# An antibody Fv against a DUF6883 domain-containing protein

The target was a DUF6883 domain-containing protein from Methylobacterium radiodurans, possibly a single domain of it. Its site combined a hydrophobic helix surface, strands bearing aromatic residues and arginines, and neighbouring loops.

Target sequence: MTEALIGHLIGERSAVRTDVVHGRRRLIAEGPLATPDGREPRVRTVWQYTAAGTGRRLVTAVSLTR

Starting Fv: VH: QVQLQQSGAEVKKPGESLKISCKGSGYKFVVYPIGWVRQMPGKGLEWMGIILPVFSDTRYSPSFQGQVTISADKSISTAYMQWSSLKASDTAMYYCARENLPGLSADDIRKLDAFDIWGQGTMVTVSS VL: DIQMTQSPSTLSASVGDRVTITCRASQSISNKLAWYQQKPGKAPKLLIYQASTLYSGVPSRFSGSESGTEFTLTISSLQPDDFATYYCQQYYSDSITFGQGTKLEIK

Backbone model:
Amino acid sequence: MTEALIGHLIGERSAVRTDVVHGRRRLIAEGPLATPDGREPRVRTVWQYTAAGTGRRLVTAVSLTR
Amino acid sequence: QVQLQQSGAEVKKPGESLKISCKGSGYKFVVYPIGWVRQMPGKGLEWMGIILPVFSDTRYSPSFQGQVTISADKSISTAYMQWSSLKASDTAMYYCARENLPGLSADDIRKLDAFDIWGQGTMVTVSS
Amino acid sequence: DIQMTQSPSTLSASVGDRVTITCRASQSISNKLAWYQQKPGKAPKLLIYQASTLYSGVPSRFSGSESGTEFTLTISSLQPDDFATYYCQQYYSDSITFGQGTKLEIK
């Protein structure tokens, strides 16, 4: 699971944008997530940066539906 | 193919300005930090600083703070190092390198990582 | 700053030898240590990260270990291609530091 989430963030098939929520900068990636069954559902991952530097942590991962 | 392509060698005089470049290709440039490393002739490796292009966040080694400026233009996947006034002691090879992304951790609030991809280097010679 | 002290400065060995290079940190750095190989005129190449994890594509004769603040790079059977300078690097603190390097010369 961890490798797939990192792959989602860094993969060329995911679009990246940024925002600020409660004074904390976020990096948002949206695109297909690699899964063992190969279905690759569209997912949003949200990554938060700390005030101290380049630290990143996953905040959420949610399936996108229409 | 993942690569970092650096600008060509430079021969300069003391007091001149210089901006060298490091272009990333074959990967999602904006989400990987880019570090800069100096190697003086016949000497070892010295970390100068790092930039995260998506936010233009920089961190400098204390030895280089105020000596150089690190920047990036994410629209063209390029990082830069810049001197306003070169000194003869700036004669060195300069490498850019991509930091490997850290693993996920709820408690990993400060993360630098090893450099997995390196540019070919830019030789800067500063002499009278 | 965290100082990284490499030893030896120069090491001569023959093809087939087992070679050990040591790096000592001035304080605890957890497993946040990398090893690089650099050949003359070339950029460094990552060999090992997290003290003991072999980077993709690196020959299995390379290995890394740690004991307290001492870190070791081992080449189990030296090959001609292994002639190079080796650097350790800590990335535990906010300020990255490298060891001074070990030049490996093949007899």
């Amino acid at each position: 699971m961890t490798e797939a989430l990192i792959g989602h963030l860094i993969g060329e098939r995911s679009a990246v944008r940024t925002d600020v929520v409660h004074g904390r900068r976020r990096l948002i990636a949206e695109g297909p997530l690699a899964t063992p069954d190969g279905r690759e559902p569209r997912v949003r991952t949200v990554w938060q940066y700390t005030a101290a530097g380049t630290g990143r942590r996953l905040v959420t991962a949610v399936s996108l539906t229409r | 193919q993942v690569q970092l392509q650096q600008s060509g060698a430079e021969v300069k005089k003391p007091g001149e300005s210089l901006k060298i470049s490091c272009k990333g290709s074959g990967y999602k440039f904006v989400v990987y930090p880019i570090g800069w490393v100096r190697q003086m002739p016949g000497k070892g490796l010295e970390w100068m600083g790092i930039i995260l292009p998506v936010f233009s966040d920089t961190r400098y080694s204390p030895s280089f703070q105020g000596q150089v400026t690190i920047s990036a233009d994410k629209s063209i996947s390029t990082a830069y190092m810049q001197w306003s006034s070169l000194k003869a002691s700036d004669t060195a090879m300069y490498y850019c390198a991509r930091e490997n992304l850290p693993g996920l951790s709820a408690d990993d609030i400060r993360k630098l990582d090893a450099f997995d991809i390196w540019g070919q280097g830019t030789m800067v010679t500063v002499s009278s | 700053d965290i100082q990284m002290t490499q030893s030896p400065s120069t090491l001569s060995a023959s093809v087939g030898d087992r070679v050990t290079i040591t790096c000592r940190a001035s304080q605890s750095i957890s497993n946040k240590l990398a090893w690089y190989q650099q050949k003359p005129g070339k950029a460094p190449k990552l060999l090992i990260y997290q003290a003991s994890t072999l980077y993709s594509g690196v020959p299995s004769r390379f290995s890394g270990s740690e004991s307290g603040t001492e870190f070791t790079l081992t080449i189990s059977s030296l090959q001609p291609d292994d002639f190079a300078t080796y650097y350790c690097q800590q990335y535990y603190s906010d300020s990255i530091t490298f060891g001074q390097g070990t030049k490996l010369e093949i007899k």

Both the structures and the changes in binding were computed for each variant, not measured. Numbering is sequential along each chain. Binder residues carry VH or VL, and unprefixed residues belong to the target. Each mutant was built on and compared with the reference, the best design up to that point.

## CDR-H3, its neighbours and the target's strands

The first mutant was VH R59I+L112I. VH Arg59 had hydrogen-bonded to the Ala52 backbone, and VH Leu112 had grazed Thr54. The pair was predicted to be neutral and was dropped. VH Ile59 rested against Ala52 and Thr54, VH Ile112 made no lasting contact, and VH Glu99 gained a salt bridge to Arg56. These gains may have offset the lost bond.

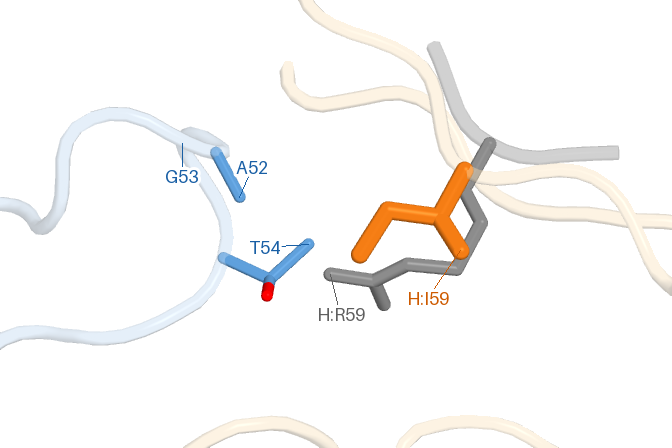
VH R59I beside Ala52, Gly53 and Thr54, with the old side chain gray, the new one orange and target residues blue. Each close-up shows one of several predicted models, with close polar atoms joined by dashes; the text counts only contacts that most of the models share.

VH P102K+D108L replaced two residues that had only brushed Arg56. This mutant ranked higher and became the reference. VH Leu108 lay against Arg57, while VH Lys102 found no steady partner. The added packing may have helped, although neither change was tested alone.

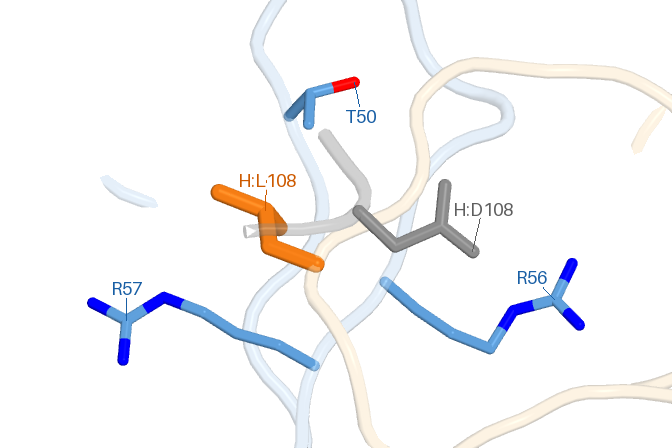
VH D108L with Thr50, Arg56 and Arg57.

In VH G26K+D107E, the old glycine had skimmed Glu12 and the aspartate had lacked a stable contact. The ranking hardly moved, and the reference stayed. VH Lys26 and VH Glu107 only just reached Glu12 and Arg57, respectively, so the opposite charges apparently never paired firmly.

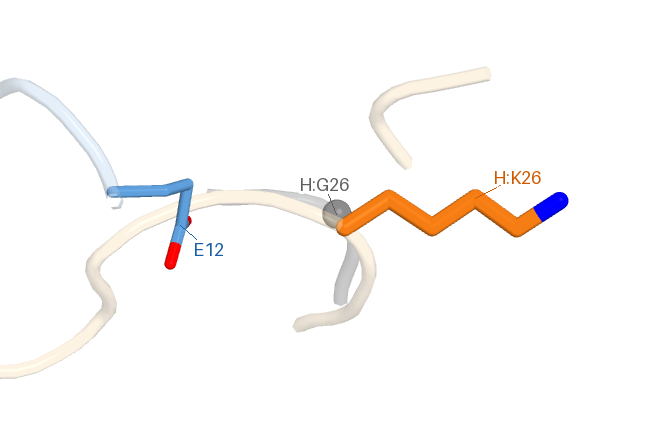
VH G26K near Glu12.

VH K111L changed a lysine with no steady hold on the target. It was predicted to be neutral and was not adopted. VH Leu111 packed against Thr54 and formed a backbone hydrogen bond with it. Losses elsewhere, including VH Leu108 on Arg57, may have cancelled the gain.

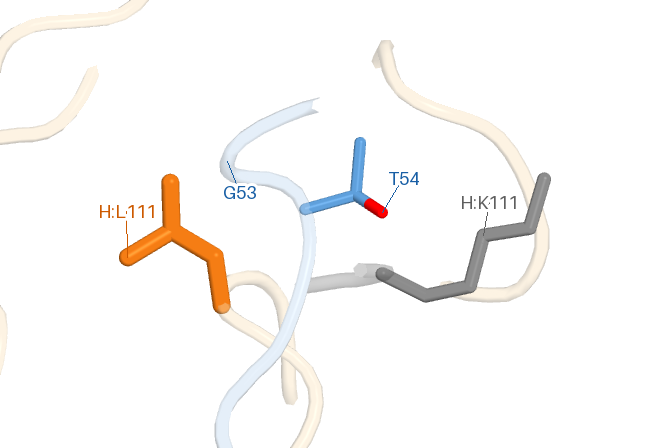
VH K111L near Gly53 and Thr54, with the old binder overlaid on the new pose.

VH L52D+V54I+K111L combined that change with two in CDR-H2, where VH Leu52 had leaned on Tyr49 and VH Val54 had grazed Thr18 and Leu27. The modelled interaction got stronger, and all three changes were carried forward. VH Asp52 kept the Tyr49 packing, hydrogen-bonded to that residue and formed a salt bridge with Arg56. The longer VH Ile54 settled on Thr18 and Leu27, while VH Leu111 covered Tyr49 and Thr54 through Arg56. Since VH K111L alone had been neutral, the gain probably required one or both CDR-H2 changes.

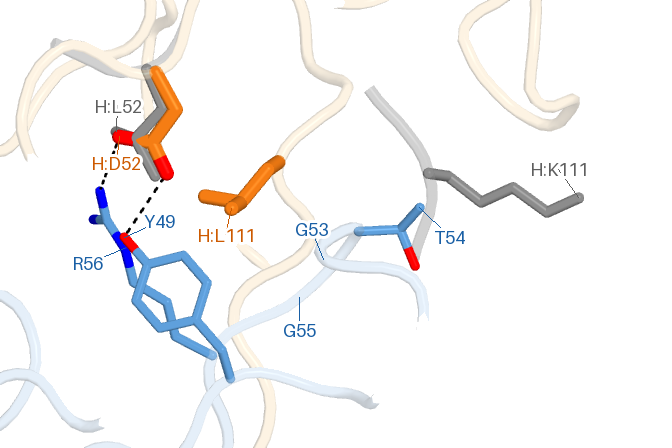
VH L52D+K111L with Tyr49, Thr54 and Arg56, the old binder overlaid on the new pose.

VH Y27S+D57E+L108D altered a tyrosine whose backbone bonded to Glu12, an aspartate paired with Arg25, and a leucine lying on Gly55 and Arg57. It ranked far lower and was discarded. VH Ser27 hydrogen-bonded to Glu12, but VH Glu57 merely brushed Gly53, as VH Asp108 did Arg56. Losing both the salt bridge and the leucine packing was the likely cost. Conserving the negative charge had not conserved the bridge.

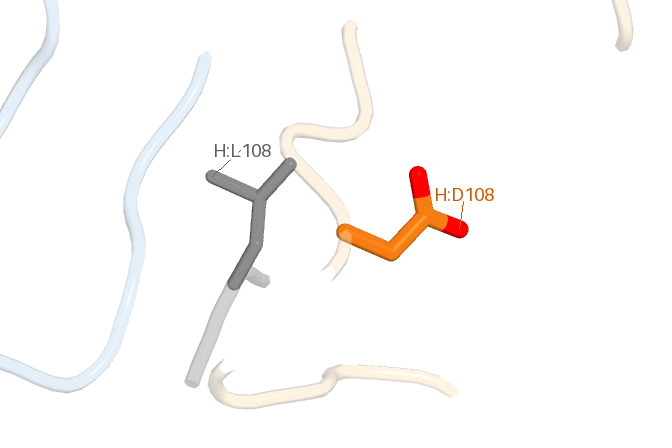
VH L108D, with the old binder overlaid on the new pose and no target residue near enough to draw.

In VH R110K+L111S, the arginine had lightly touched Thr54 and Gly55, and the leucine had covered Tyr49 and Thr54 through Arg56. The mutant was predicted to impair binding and was set aside. VH Lys110 stayed peripheral, while VH Ser111 held only Thr54, suggesting that a small polar side chain could not fill this surface.

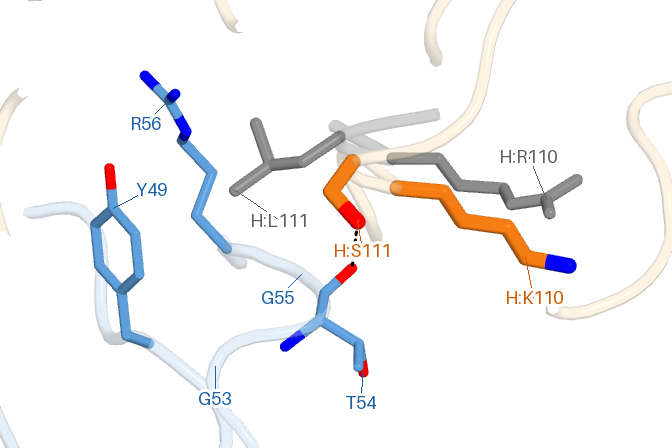
VH R110K+L111S with Tyr49 and Gly53 through Arg56.

VH A106F+L108D replaced an alanine resting on Thr2 and the leucine on Gly55 and Arg57. The modelled interaction got weaker, so the reference stood. VH Phe106 packed against Leu58, but VH Asp108 scarcely reached Arg56 and Arg57. Despite the nearby positive charges, aspartate again formed no salt bridge, and lost packing plausibly contributed.

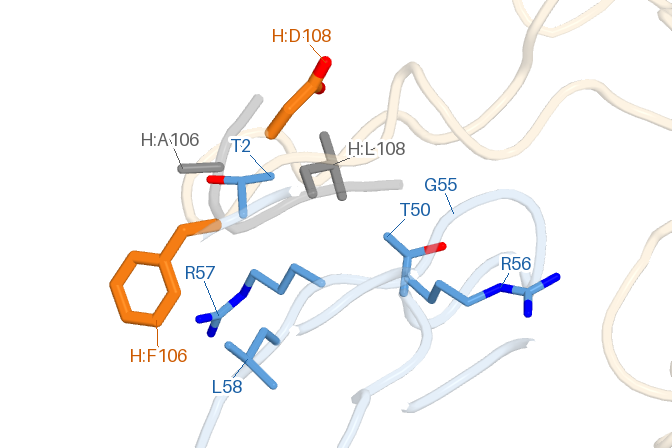
VH A106F+L108D with Thr2 and Gly55 through Leu58.

## CDR-L3 and the Thr54 loop

VL D94W changed an aspartate that had no persistent target contact. It was predicted to improve binding and joined the reference. VL Trp94 packed against Thr54, probably because its large ring could span a gap that aspartate could not. Here the benefit could be assigned to a single change.

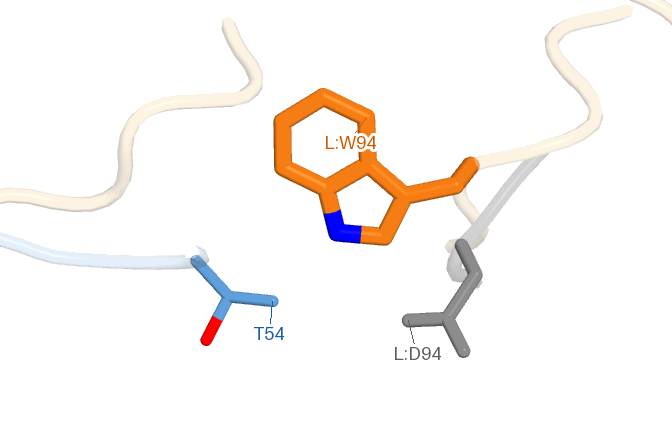
VL D94W beside Thr54.

VH L111K + VL W94D restored two starting residues, removing the leucine on Tyr49 and Thr54 through Arg56 and the tryptophan on Thr54. It was predicted to be strongly deleterious and was not kept. VH Lys111 only skimmed Thr54 and Gly55, and VL Asp94 had no stable partner. Stripping packing from this loop on both chains probably explained the drop.

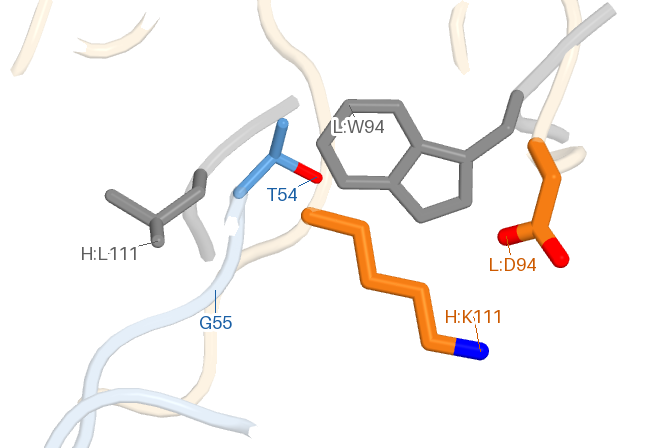
VH L111K + VL W94D near Thr54 and Gly55, with the old binder overlaid on the new pose.

## CDR-H1 and CDR-H3 around the helix

VH G26E+Y32G+L111P changed the glycine grazing Glu12, a tyrosine lying on Ile10, and the leucine whose backbone bonded to Thr54. It ranked far lower and was rejected. No reliable pose emerged, so contacts could not explain the result. In principle, glycine would remove side-chain packing, and proline would restrict the backbone and remove its hydrogen-bond donor.

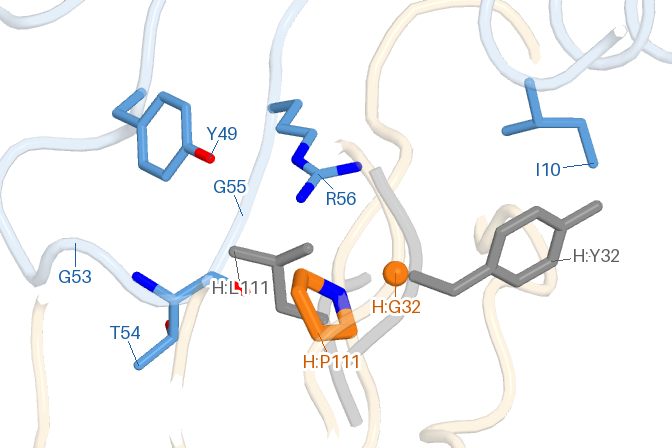
VH Y32G+L111P with Ile10, Tyr49 and Gly53 through Arg56.

VH Y32V+I109L replaced the same tyrosine on Ile10 and an isoleucine that touched Ile6 and Trp47 and bonded to the Arg56 backbone. The pair was predicted to be beneficial and became the reference. VH Val32 still met Ile10, and VH Leu109 kept the earlier contacts while adding packing against Arg56. VH Lys28 rearranged its hydrogen bonds and VH Val31 reached Leu9. Either change might have improved the fit around the helix.

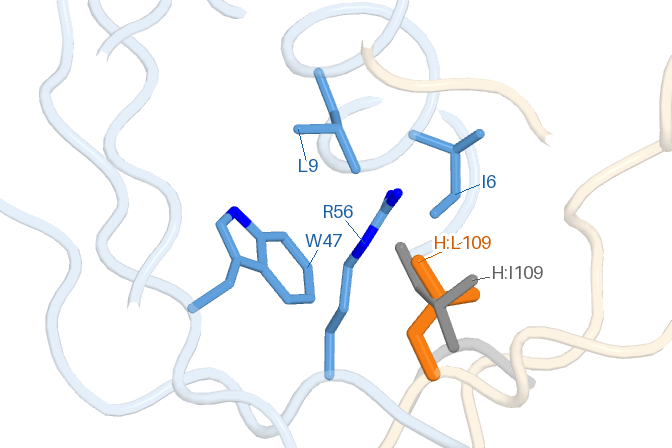
VH I109L among Ile6, Leu9, Trp47 and Arg56.

VH G26A+L111F enlarged the glycine near Glu12 and the leucine on Tyr49 and Thr54 through Arg56. The modelled interaction got much weaker, leaving the reference in place. VH Ala26 remained marginal. VH Phe111 kept the leucine's contacts and added Gly53, but VH Asp52 lost its Tyr49 packing and Arg56 salt bridge. The ring may have crowded this neighbouring interaction.

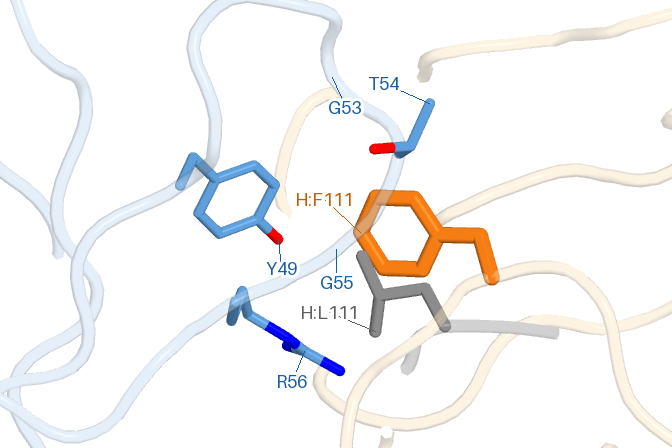
VH L111F with Tyr49 and Gly53 through Arg56.

In VH V31I+L108F+L111G, the valine had contacted Leu9, Ile10, Val16 and Leu27 and bonded through its backbone to Arg56, while the leucines had lined Tyr49 and Thr54 through Arg57. The mutant was predicted to impair binding severely and was dropped. VH Ile31 lost Val16 and the Arg56 bond, VH Phe108 shifted onto the helix and Arg56, and VH Gly111 retained only a backbone bond to Thr54. The new helix packing apparently could not repay these losses.

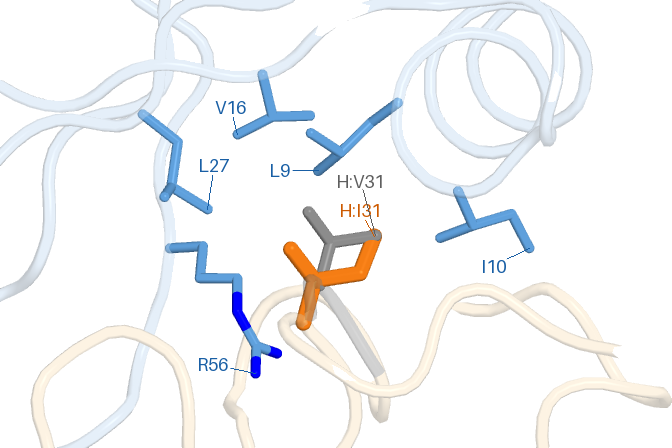
VH V31I with Leu9, Ile10, Val16, Leu27 and Arg56.

VH K28Q+L101Y changed a lysine engaging Ile10, Glu12, Ser14 and Val16, and a leucine loosely touching Ile6, Ile10 and Arg56. It ranked lower and was not retained. VH Gln28 kept all but the Glu12 contact. VH Tyr101 packed along the helix and hydrogen-bonded to Arg56, while VH Leu109 lost its packing on that arginine. These mixed shifts did not clearly explain the decline.

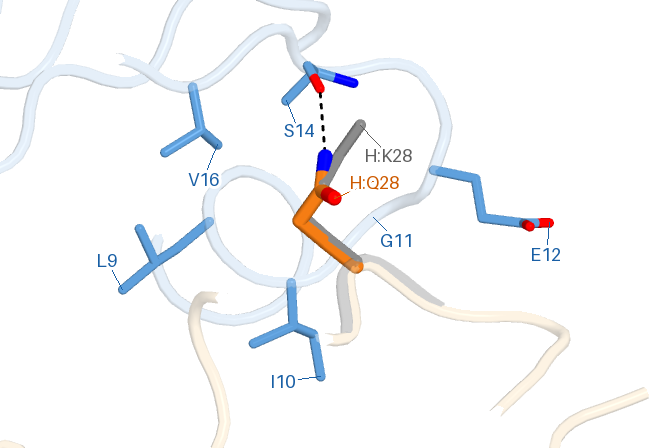
VH K28Q with Ile10, Glu12, Ser14 and Val16.

VH L109Y replaced the leucine seated against Ile6, Trp47 and Arg56. It was predicted to be deleterious, and the reference was kept. VH Tyr109 still engaged Trp47 and Arg56 but lost Ile6, and VH Asp52 let go of Tyr49. The larger, more polar ring probably fitted poorly in a space that had accepted isoleucine and leucine.

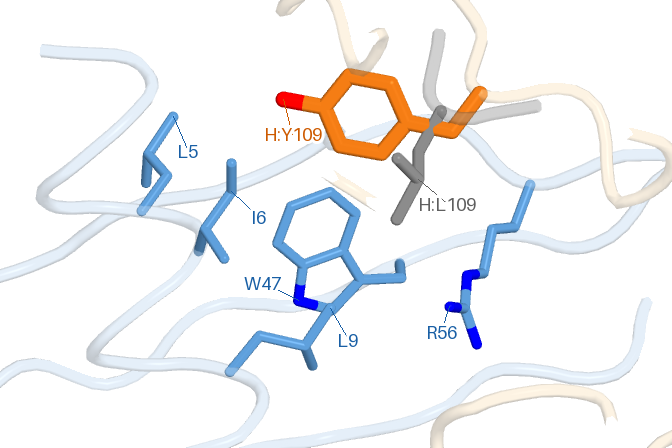
VH L109Y among Leu5, Ile6, Leu9, Trp47 and Arg56.

## The whole interface

The best design carried VH Y32V+L52D+V54I+P102K+D108L+I109L+K111L and VL D94W. It ranked far higher than the starting Fv, with a confidently predicted interface.

Final Fv: VH: QVQLQQSGAEVKKPGESLKISCKGSGYKFVVVPIGWVRQMPGKGLEWMGIIDPIFSDTRYSPSFQGQVTISADKSISTAYMQWSSLKASDTAMYYCARENLKGLSADLLRLLDAFDIWGQGTMVTVSS VL: DIQMTQSPSTLSASVGDRVTITCRASQSISNKLAWYQQKPGKAPKLLIYQASTLYSGVPSRFSGSESGTEFTLTISSLQPDDFATYYCQQYYSWSITFGQGTKLEIK

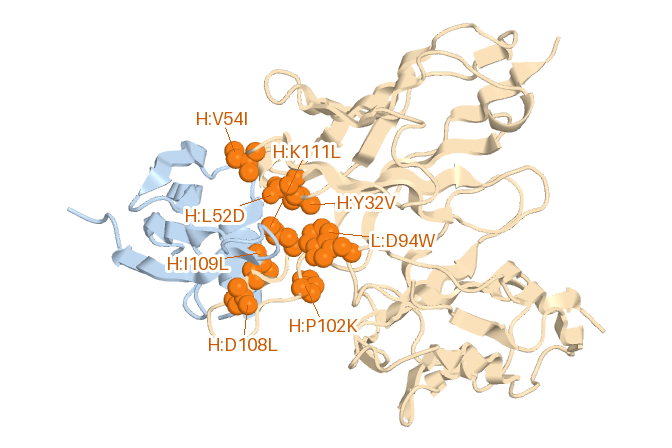
The final complex, with the target pale blue, the binder pale orange and side chains that differ from the start as orange spheres.

The predictions favored medium-sized aliphatic side chains in CDR-H3: VH Leu108 on Gly55 and Arg57, VH Leu109 against Ile6, Trp47 and Arg56, and VH Leu111 over Tyr49 and Thr54 through Arg56. Backbone hydrogen bonds to Thr54, Arg56 and Leu58 aligned this loop. Around the helix they favored VH Lys28 with compact VH Val31 and VH Val32. VH Ile54 and VH Phe55 supplied hydrophobic cover near Thr18, and the large VL Trp94 reached Thr54. Short acidic side chains served the arginines, with VH Asp52 on Arg56, VH Asp57 on Arg25 and VH Asp107 on Arg57.

The predictions disfavored tyrosine at VH 109. They also went against mutants carrying aspartate at VH 108, glutamate at VH 57, or lysine, serine, proline, phenylalanine or glycine in place of VH Leu111, although each of those came with other changes. A nearby arginine did not guarantee a salt bridge, and extra bulk was disfavored where neighbouring contacts gave way.